Engineer: The target is a gene transfer agent family protein from the Rhizobium/Agrobacterium group: MTPPKSLGEVTLPFGDGEYTFNLTWELACSWERDNGRSLFSTFNQMVQARAAMLIDIRSILHLGLVGGGMTPIEATSKVKTWVENRPIAESMPTVLTVVESFLFGTDKDVDTADG

The starting nanobody, numbered sequentially along its chain, is: QVQLVESGGGLVQAGGSLRLSCAASGRTSSIKLMGWFRQAQGKEREFVATISLVVDFTYYTNSVKGRFTISRDDATNTVYLQMNSLKPEDTAIYYCAAARRLNVFLPEQQSAYNYWGQGTQVTVSS

Computed backbone of the complex, before any changes:
Amino acid sequence: MTPPKSLGEVTLPFGDGEYTFNLTWELACSWERDNGRSLFSTFNQMVQARAAMLIDIRSILHLGLVGGGMTPIEATSKVKTWVENRPIAESMPTVLTVVESFLFGTDKDVDTADG
Amino acid sequence: QVQLVESGGGLVQAGGSLRLSCAASGRTSSIKLMGWFRQAQGKEREFVATISLVVDFTYYTNSVKGRFTISRDDATNTVYLQMNSLKPEDTAIYYCAAARRLNVFLPEQQSAYNYWGQGTQVTVSS
């Protein structure tokens, strides 16, 4: 049994380069436990408001980098540099894409199978 | 892939109403936004409205807010544009477009949309 383990994996421009984000099932569940809120419901609110809580932007991008292979210490440093110390609007498309990729998958594997 | 078929265009008097339809077929499960652009003679294609198929999200250009309503019917994979209080400046070819990503911060950009219909003419006479 070999389902695509990187279905939610996405490589995005972020800060000084391109980085792999992968908000895995285990990390998403941990996020919900830590925050006491549904990730899916939070995503819907971010879409409707075109805005997000600052702590959600930070925590989601941190977890995505860790799931993509970065150490937690390095992810904290990257998020401080490129999220906390930058205009927050730069992070909104990124956080939405990371959560969207977890919730709905990416079209990479689907497009390959379709075509 | 995905095919988009528009219908409902035509000639209408100013102040009148028209309802456009866009039916999607093919591999529609990947589509997250469907929307409408329009192009008047001699002008660039411009955004009109968009709706998400997966979350509760709609977005309209300012000139149509309050007059146009975008809606969807999930059972038929069809998106509608109800156009009320039509003005001669609404005259254009109306194109249906569909996107595989939500892109809710820049939904008006043509580059956000992967699939396009052939267009349907809307003509509003005075």

Analyst: Every structure and binding effect here is a computed estimate, presumably reasonable but never measured.

Engineer: In the binder's CDR1, Lys32 lies against the target's Phe104 and forms a salt bridge with its Glu100. Is K32R worse at binding?

Analyst: No, it's predicted to be better, and becomes the working design. Arginine keeps those contacts and adds hydrogen bonds to the target backbone at Phe104 and Gly105, probably thanks to its longer reach and extra donors.

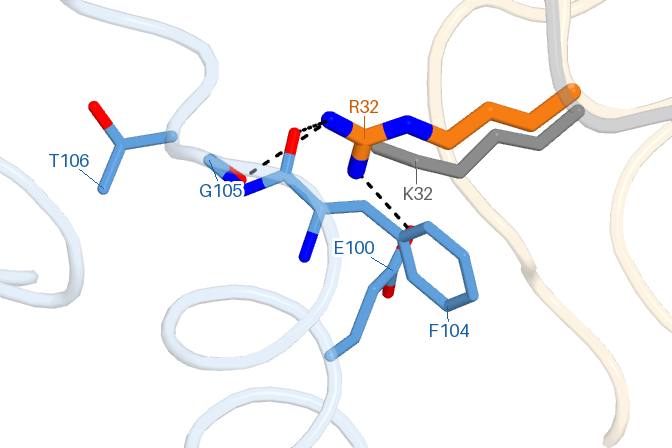
K32R near target Glu100, Phe104 and Gly105, with the old side chain gray, the new one orange and target residues blue. Only one of the repeated predictions is pictured each time, with dashes for its possible hydrogen bonds; only those that persist from model to model count as bonds in the text.

Engineer: In CDR3, Leu102 touches target Phe43 and Glu100, with a backbone hydrogen bond to the latter. Does L102S weaken or strengthen the association?

Analyst: It strengthens it in the prediction, so we keep it. Serine gives up the nonpolar contacts but adds a side-chain hydrogen bond to Glu100. The pose shifts, bringing binder Val54 against target Phe43. A small hydroxyl likely suits the neighboring carboxylate better than leucine does.

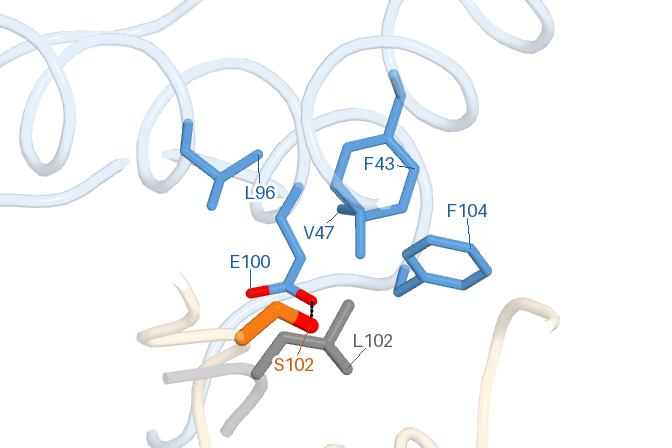
L102S with target Phe43, Leu96 and Glu100.

Engineer: Binder Arg27, Arg32 and Arg101 now touch target Asp111, Glu100 and Thr97, respectively. Does R27S+R32V+R101H retain less affinity?

Analyst: Yes, far less is predicted, with no reliable placement on the target. Stripping positive charge from an acidic surface may be the cause, but I can't single out one swap.

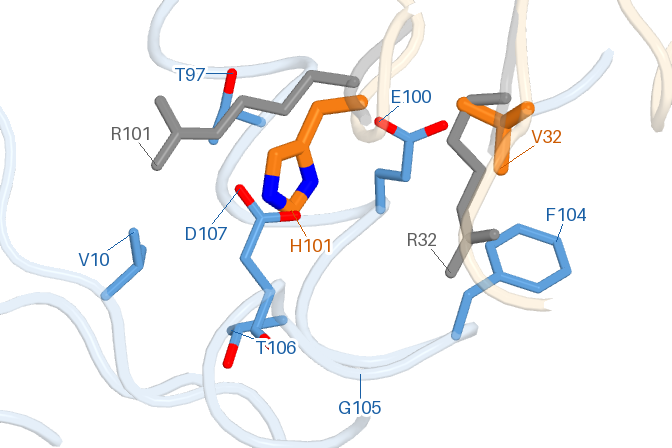
R32V and R101H laid onto the earlier pose, near target Thr97, Glu100 and Phe104.

Engineer: Val55 in CDR2 nestles against target Phe43, Asn44 and Val47. Is V55M an upgrade?

Analyst: No, it's a large predicted downgrade, and the binding arrangement becomes uncertain. Methionine is nonpolar too, but may be too long for a snug spot on this helix.

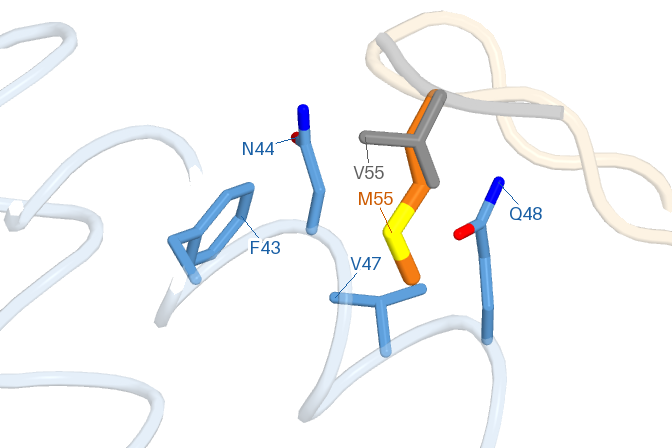
V55M laid onto the earlier pose, beside target Phe43, Asn44 and Val47.

Engineer: Binder Val104 touches target Val47 and Arg50, with a backbone hydrogen bond to Arg50. My colleague thinks V104Y binds more poorly. What's your opinion?

Analyst: The prediction sides with your colleague, by a wide margin. No trustworthy complex emerges. I suspect the ring is too bulky for the space valine fills.

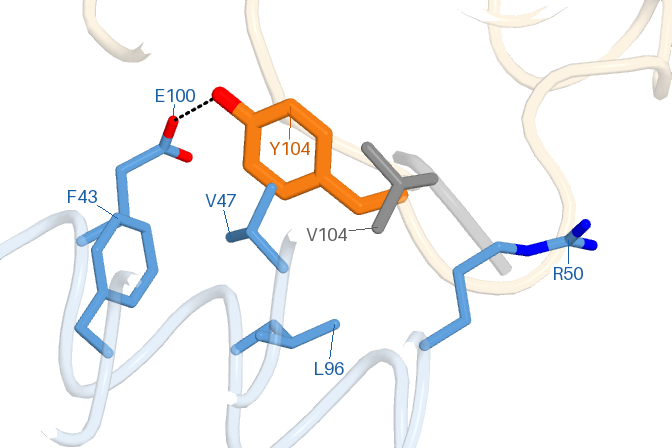
V104Y with target Val47, Arg50 and Leu96.

Engineer: Back to binder Val55, against target Phe43, Asn44 and Val47. Is V55T worse than the working design?

Analyst: Yes, it's modelled as far worse, with no dependable docking. Threonine has nearly valine's shape, but puts a hydroxyl by nonpolar neighbors. Together with methionine, that suggests this position needs both compactness and hydrophobicity.

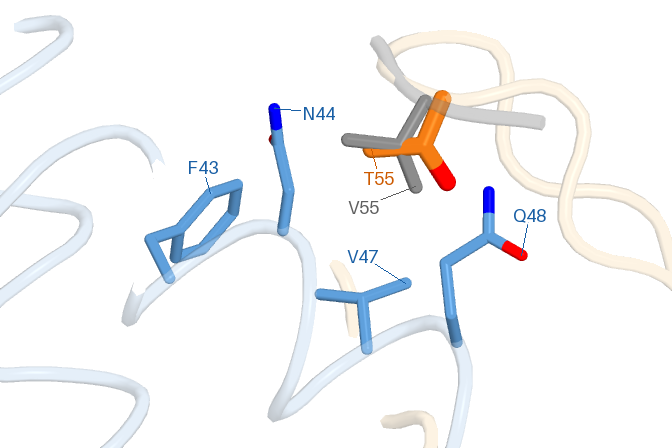
V55T beside target Phe43, Asn44 and Val47.

Engineer: Pro107 in CDR3 only grazes target Arg50. Does P107L weaken or strengthen the association?

Analyst: It's expected to strengthen it, and joins the working design. Leucine hardly reaches Arg50 either, so its own contacts don't explain the gain. Removing proline may let the loop resettle: binder Phe105 loses its backbone hydrogen bond to Arg50 but meets target Ala51, while binder Leu106 reaches target Pro93.

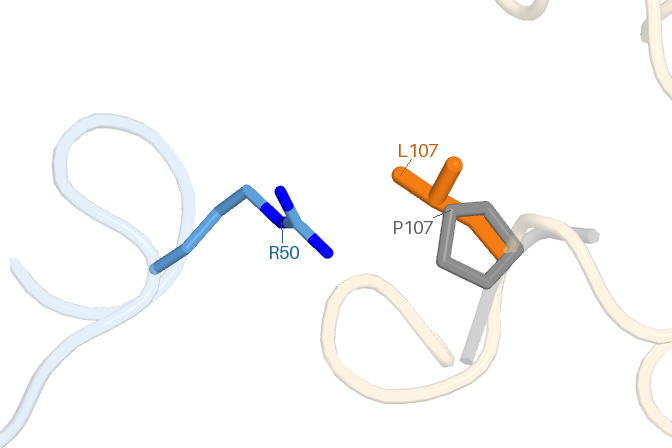
P107L near target Arg50.

Engineer: Arg27 in CDR1 rests against target Asp111. Does R27A retain less affinity?

Analyst: No, predicted affinity is about the same, so Arg27 stays. Alanine touches target Asp114 instead. Arginine's contact with this acidic loop seems dispensable.

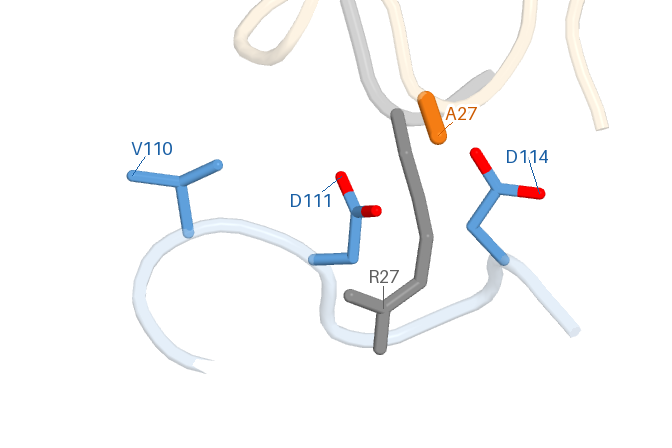
R27A near target Asp111 and Asp114.

Engineer: With Leu107 in place, binder Val104 still touches target Val47 and hydrogen-bonds through its backbone to Arg50. Is V104Y an upgrade in this setting?

Analyst: No, it's again a steep computed downgrade, with no convincing bound structure. The change at 107 apparently makes no room for a ring here.

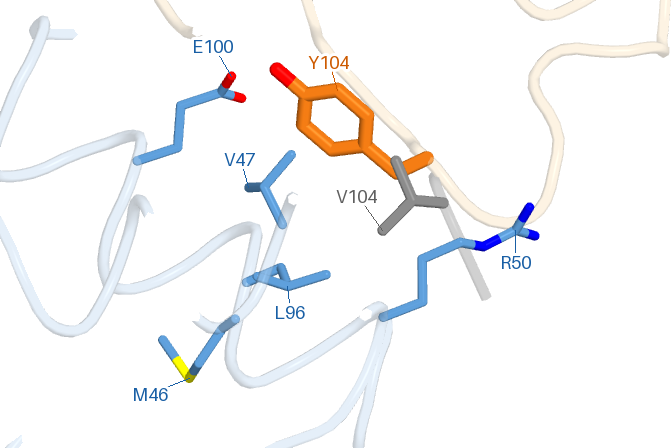
V104Y with target Met46, Val47 and Arg50.

Engineer: Binder Arg27 touches target Asp111, Phe57 covers Val47, Gln48 and Arg50, and Phe105 meets Arg50, Ala51, Met92 and Leu96. Is my colleague right that R27I+F57M+F105L binds more poorly?

Analyst: Yes, much more poorly by prediction, and its position on the target is unresolved. Losing both aromatic rings could undo the packing around Arg50, though no individual swap can be blamed.

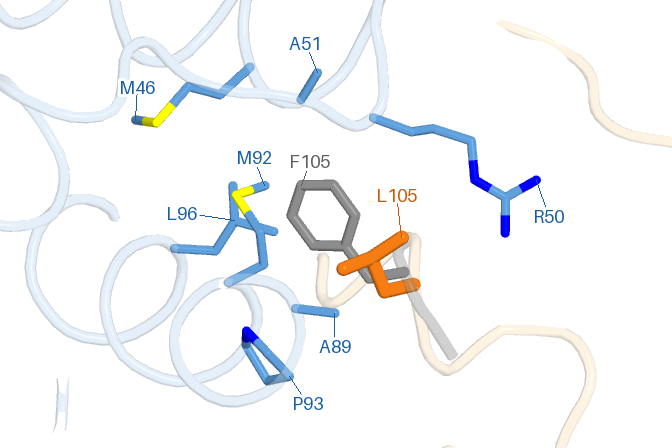
F105L with target Arg50, Ala51, Met92 and Leu96.

Engineer: Binder Ser30 touches target Asp107, Leu106 touches Pro93, and Phe105 has those same neighbors. Is S30T+F105L+L106Y worse at binding?

Analyst: No, it's predicted to be better, and we carry all three swaps forward. Thr30 only brushes Asp107. Leu105 contacts target Ala89 and Met92 and restores the backbone hydrogen bond to Arg50. Tyr106 lies against Pro93 and hydrogen-bonds to Ala89's backbone. Aromatic rings often sit well on proline, which may help, but the credit belongs to the combination.

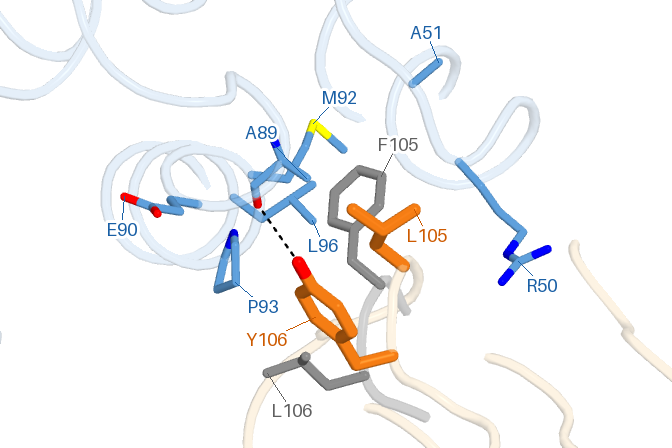
F105L and L106Y with target Arg50, Ala89, Met92 and Pro93.

Engineer: Leu105 now links the binder to target Arg50, Ala89 and Met92. Does reverting it with L105F weaken or strengthen the association?

Analyst: Neither, as modelled, so leucine stays. Phenylalanine contacts target Arg50, Met92, Pro93 and Leu96, while the hydrogen bonds from binder positions 105 and 106 disappear. Broader packing may compensate. This suggests the previous gain owes more to S30T, L106Y or both than to F105L.

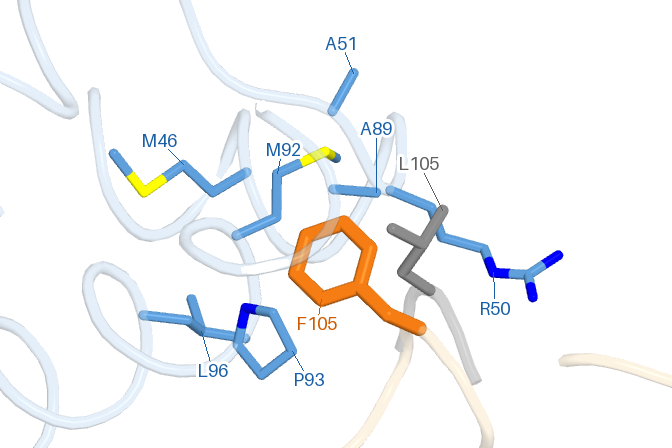
L105F with target Arg50, Met92, Pro93 and Leu96.

Engineer: Tyr59 in CDR2 leans on target Arg50 and hydrogen-bonds to it. Does Y59F retain less affinity?

Analyst: No, its computed affinity is comparable, and we keep tyrosine. The ring still contacts Arg50, so the lost hydroxyl probably contributes little.

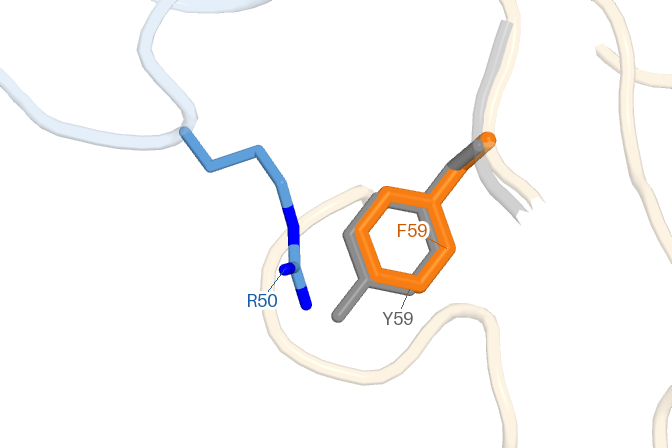
Y59F beside target Arg50.

Engineer: Binder Arg27 forms a salt bridge with target Asp111, Val54 touches the target's Phe104, and binder Val104 sits against Val47 and Arg50. Is R27N+V54M+V104R an upgrade?

Analyst: No, it's a major predicted downgrade, leaving no credible binding geometry. A long, positive side chain beside target Arg50 could bring crowding and repulsion. That would fit tyrosine's trouble at 104, but the other swaps may contribute.

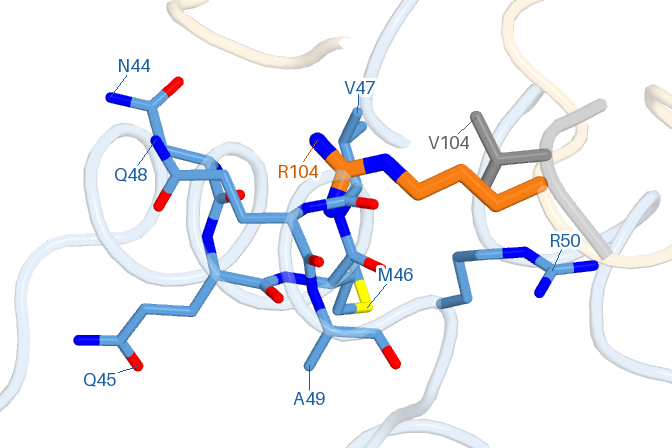
V104R laid onto the earlier pose, near target Val47, Gln48 and Arg50.

Engineer: Consider binder Arg27 alone, paired with target Asp111. My colleague expects R27K to bind more poorly. Do you agree?

Analyst: No, predicted binding is comparable, and the working design is unchanged. Lysine keeps the salt bridge. Since alanine was tolerated earlier, the position is probably just permissive.

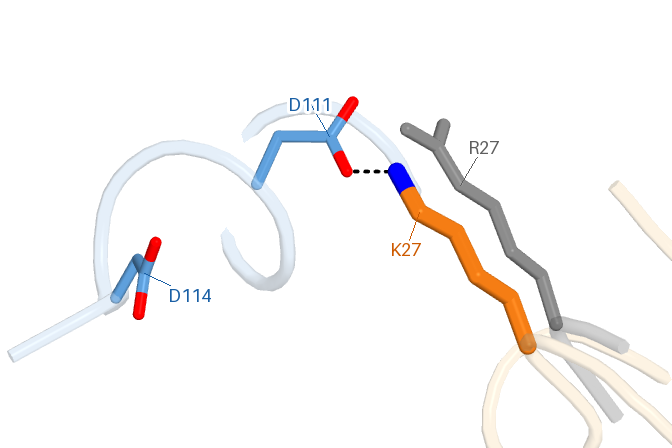
R27K near target Asp111 and Asp114.

Engineer: Binder Ser102 hydrogen-bonds to target Glu100 through both backbone and side chain. Is S102L worse at binding?

Analyst: Yes, it's predicted to be worse, so serine stays. Leucine regains target Phe43 but loses the side-chain hydrogen bond. The pose shifts: binder Arg32 recovers its bonds to the target backbone, while binder Val55, Phe57 and Arg101 lose contact with target Val47, Arg50 and Thr97, respectively. Serine's advantage may lie in both its hydroxyl and the seating it allows.

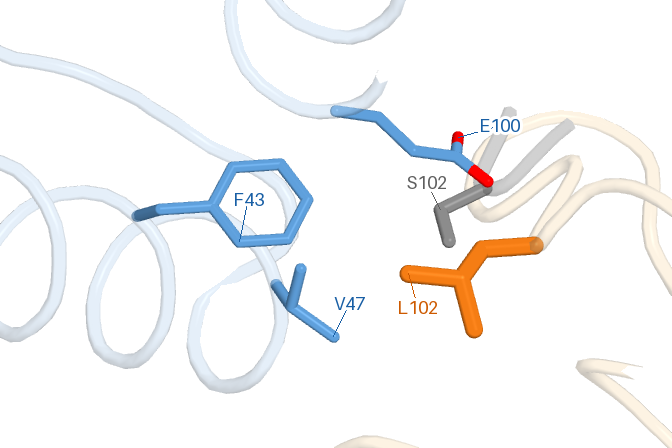
S102L with target Phe43, Val47 and Glu100.

Engineer: Which design comes out best overall?

Analyst: The one carrying S30T+K32R+F105L+L102S+L106Y+P107L. It is predicted to bind far better than the start, with a confidently modelled interface: QVQLVESGGGLVQAGGSLRLSCAASGRTSTIRLMGWFRQAQGKEREFVATISLVVDFTYYTNSVKGRFTISRDDATNTVYLQMNSLKPEDTAIYYCAAARRSNVLYLEQQSAYNYWGQGTQVTVSS

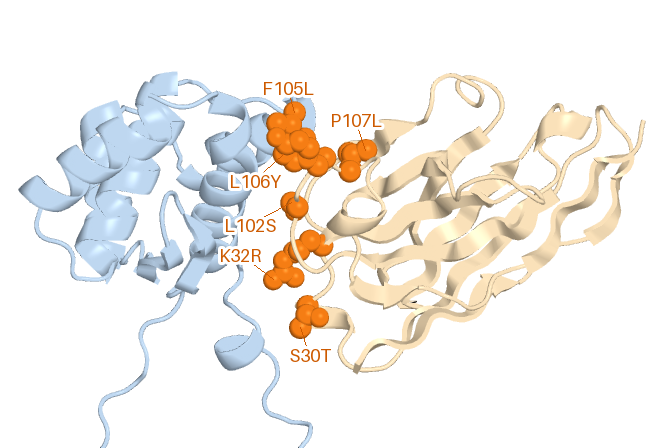
The final complex, with the target pale blue, the binder pale orange and side chains that differ from the start as orange spheres.

Engineer: So what does this target want from a binder?

Analyst: The predictions favor compact, nonpolar valines at binder positions 55 and 104, against the target helix bearing Phe43 and Val47. Around target Glu100, they favor polar partners: arginine at 32 for a salt bridge and serine at 102 for hydrogen bonds.

Target Arg50 is met by the rings at binder 57 and 59 and the backbone at 104 and 105, though the hydroxyl at 59 looks optional. Near target Met92 and Pro93, leucine or phenylalanine serves at 105, and tyrosine at 106 is favored as part of a combination. Leucine is preferred to proline at 107, perhaps for loop shape, while 27 accepts alanine or lysine.

The predictions argue against extra length or polarity at 55, bulk at 104, leucine at 102, and removing several of the arginines facing this acidic surface at once.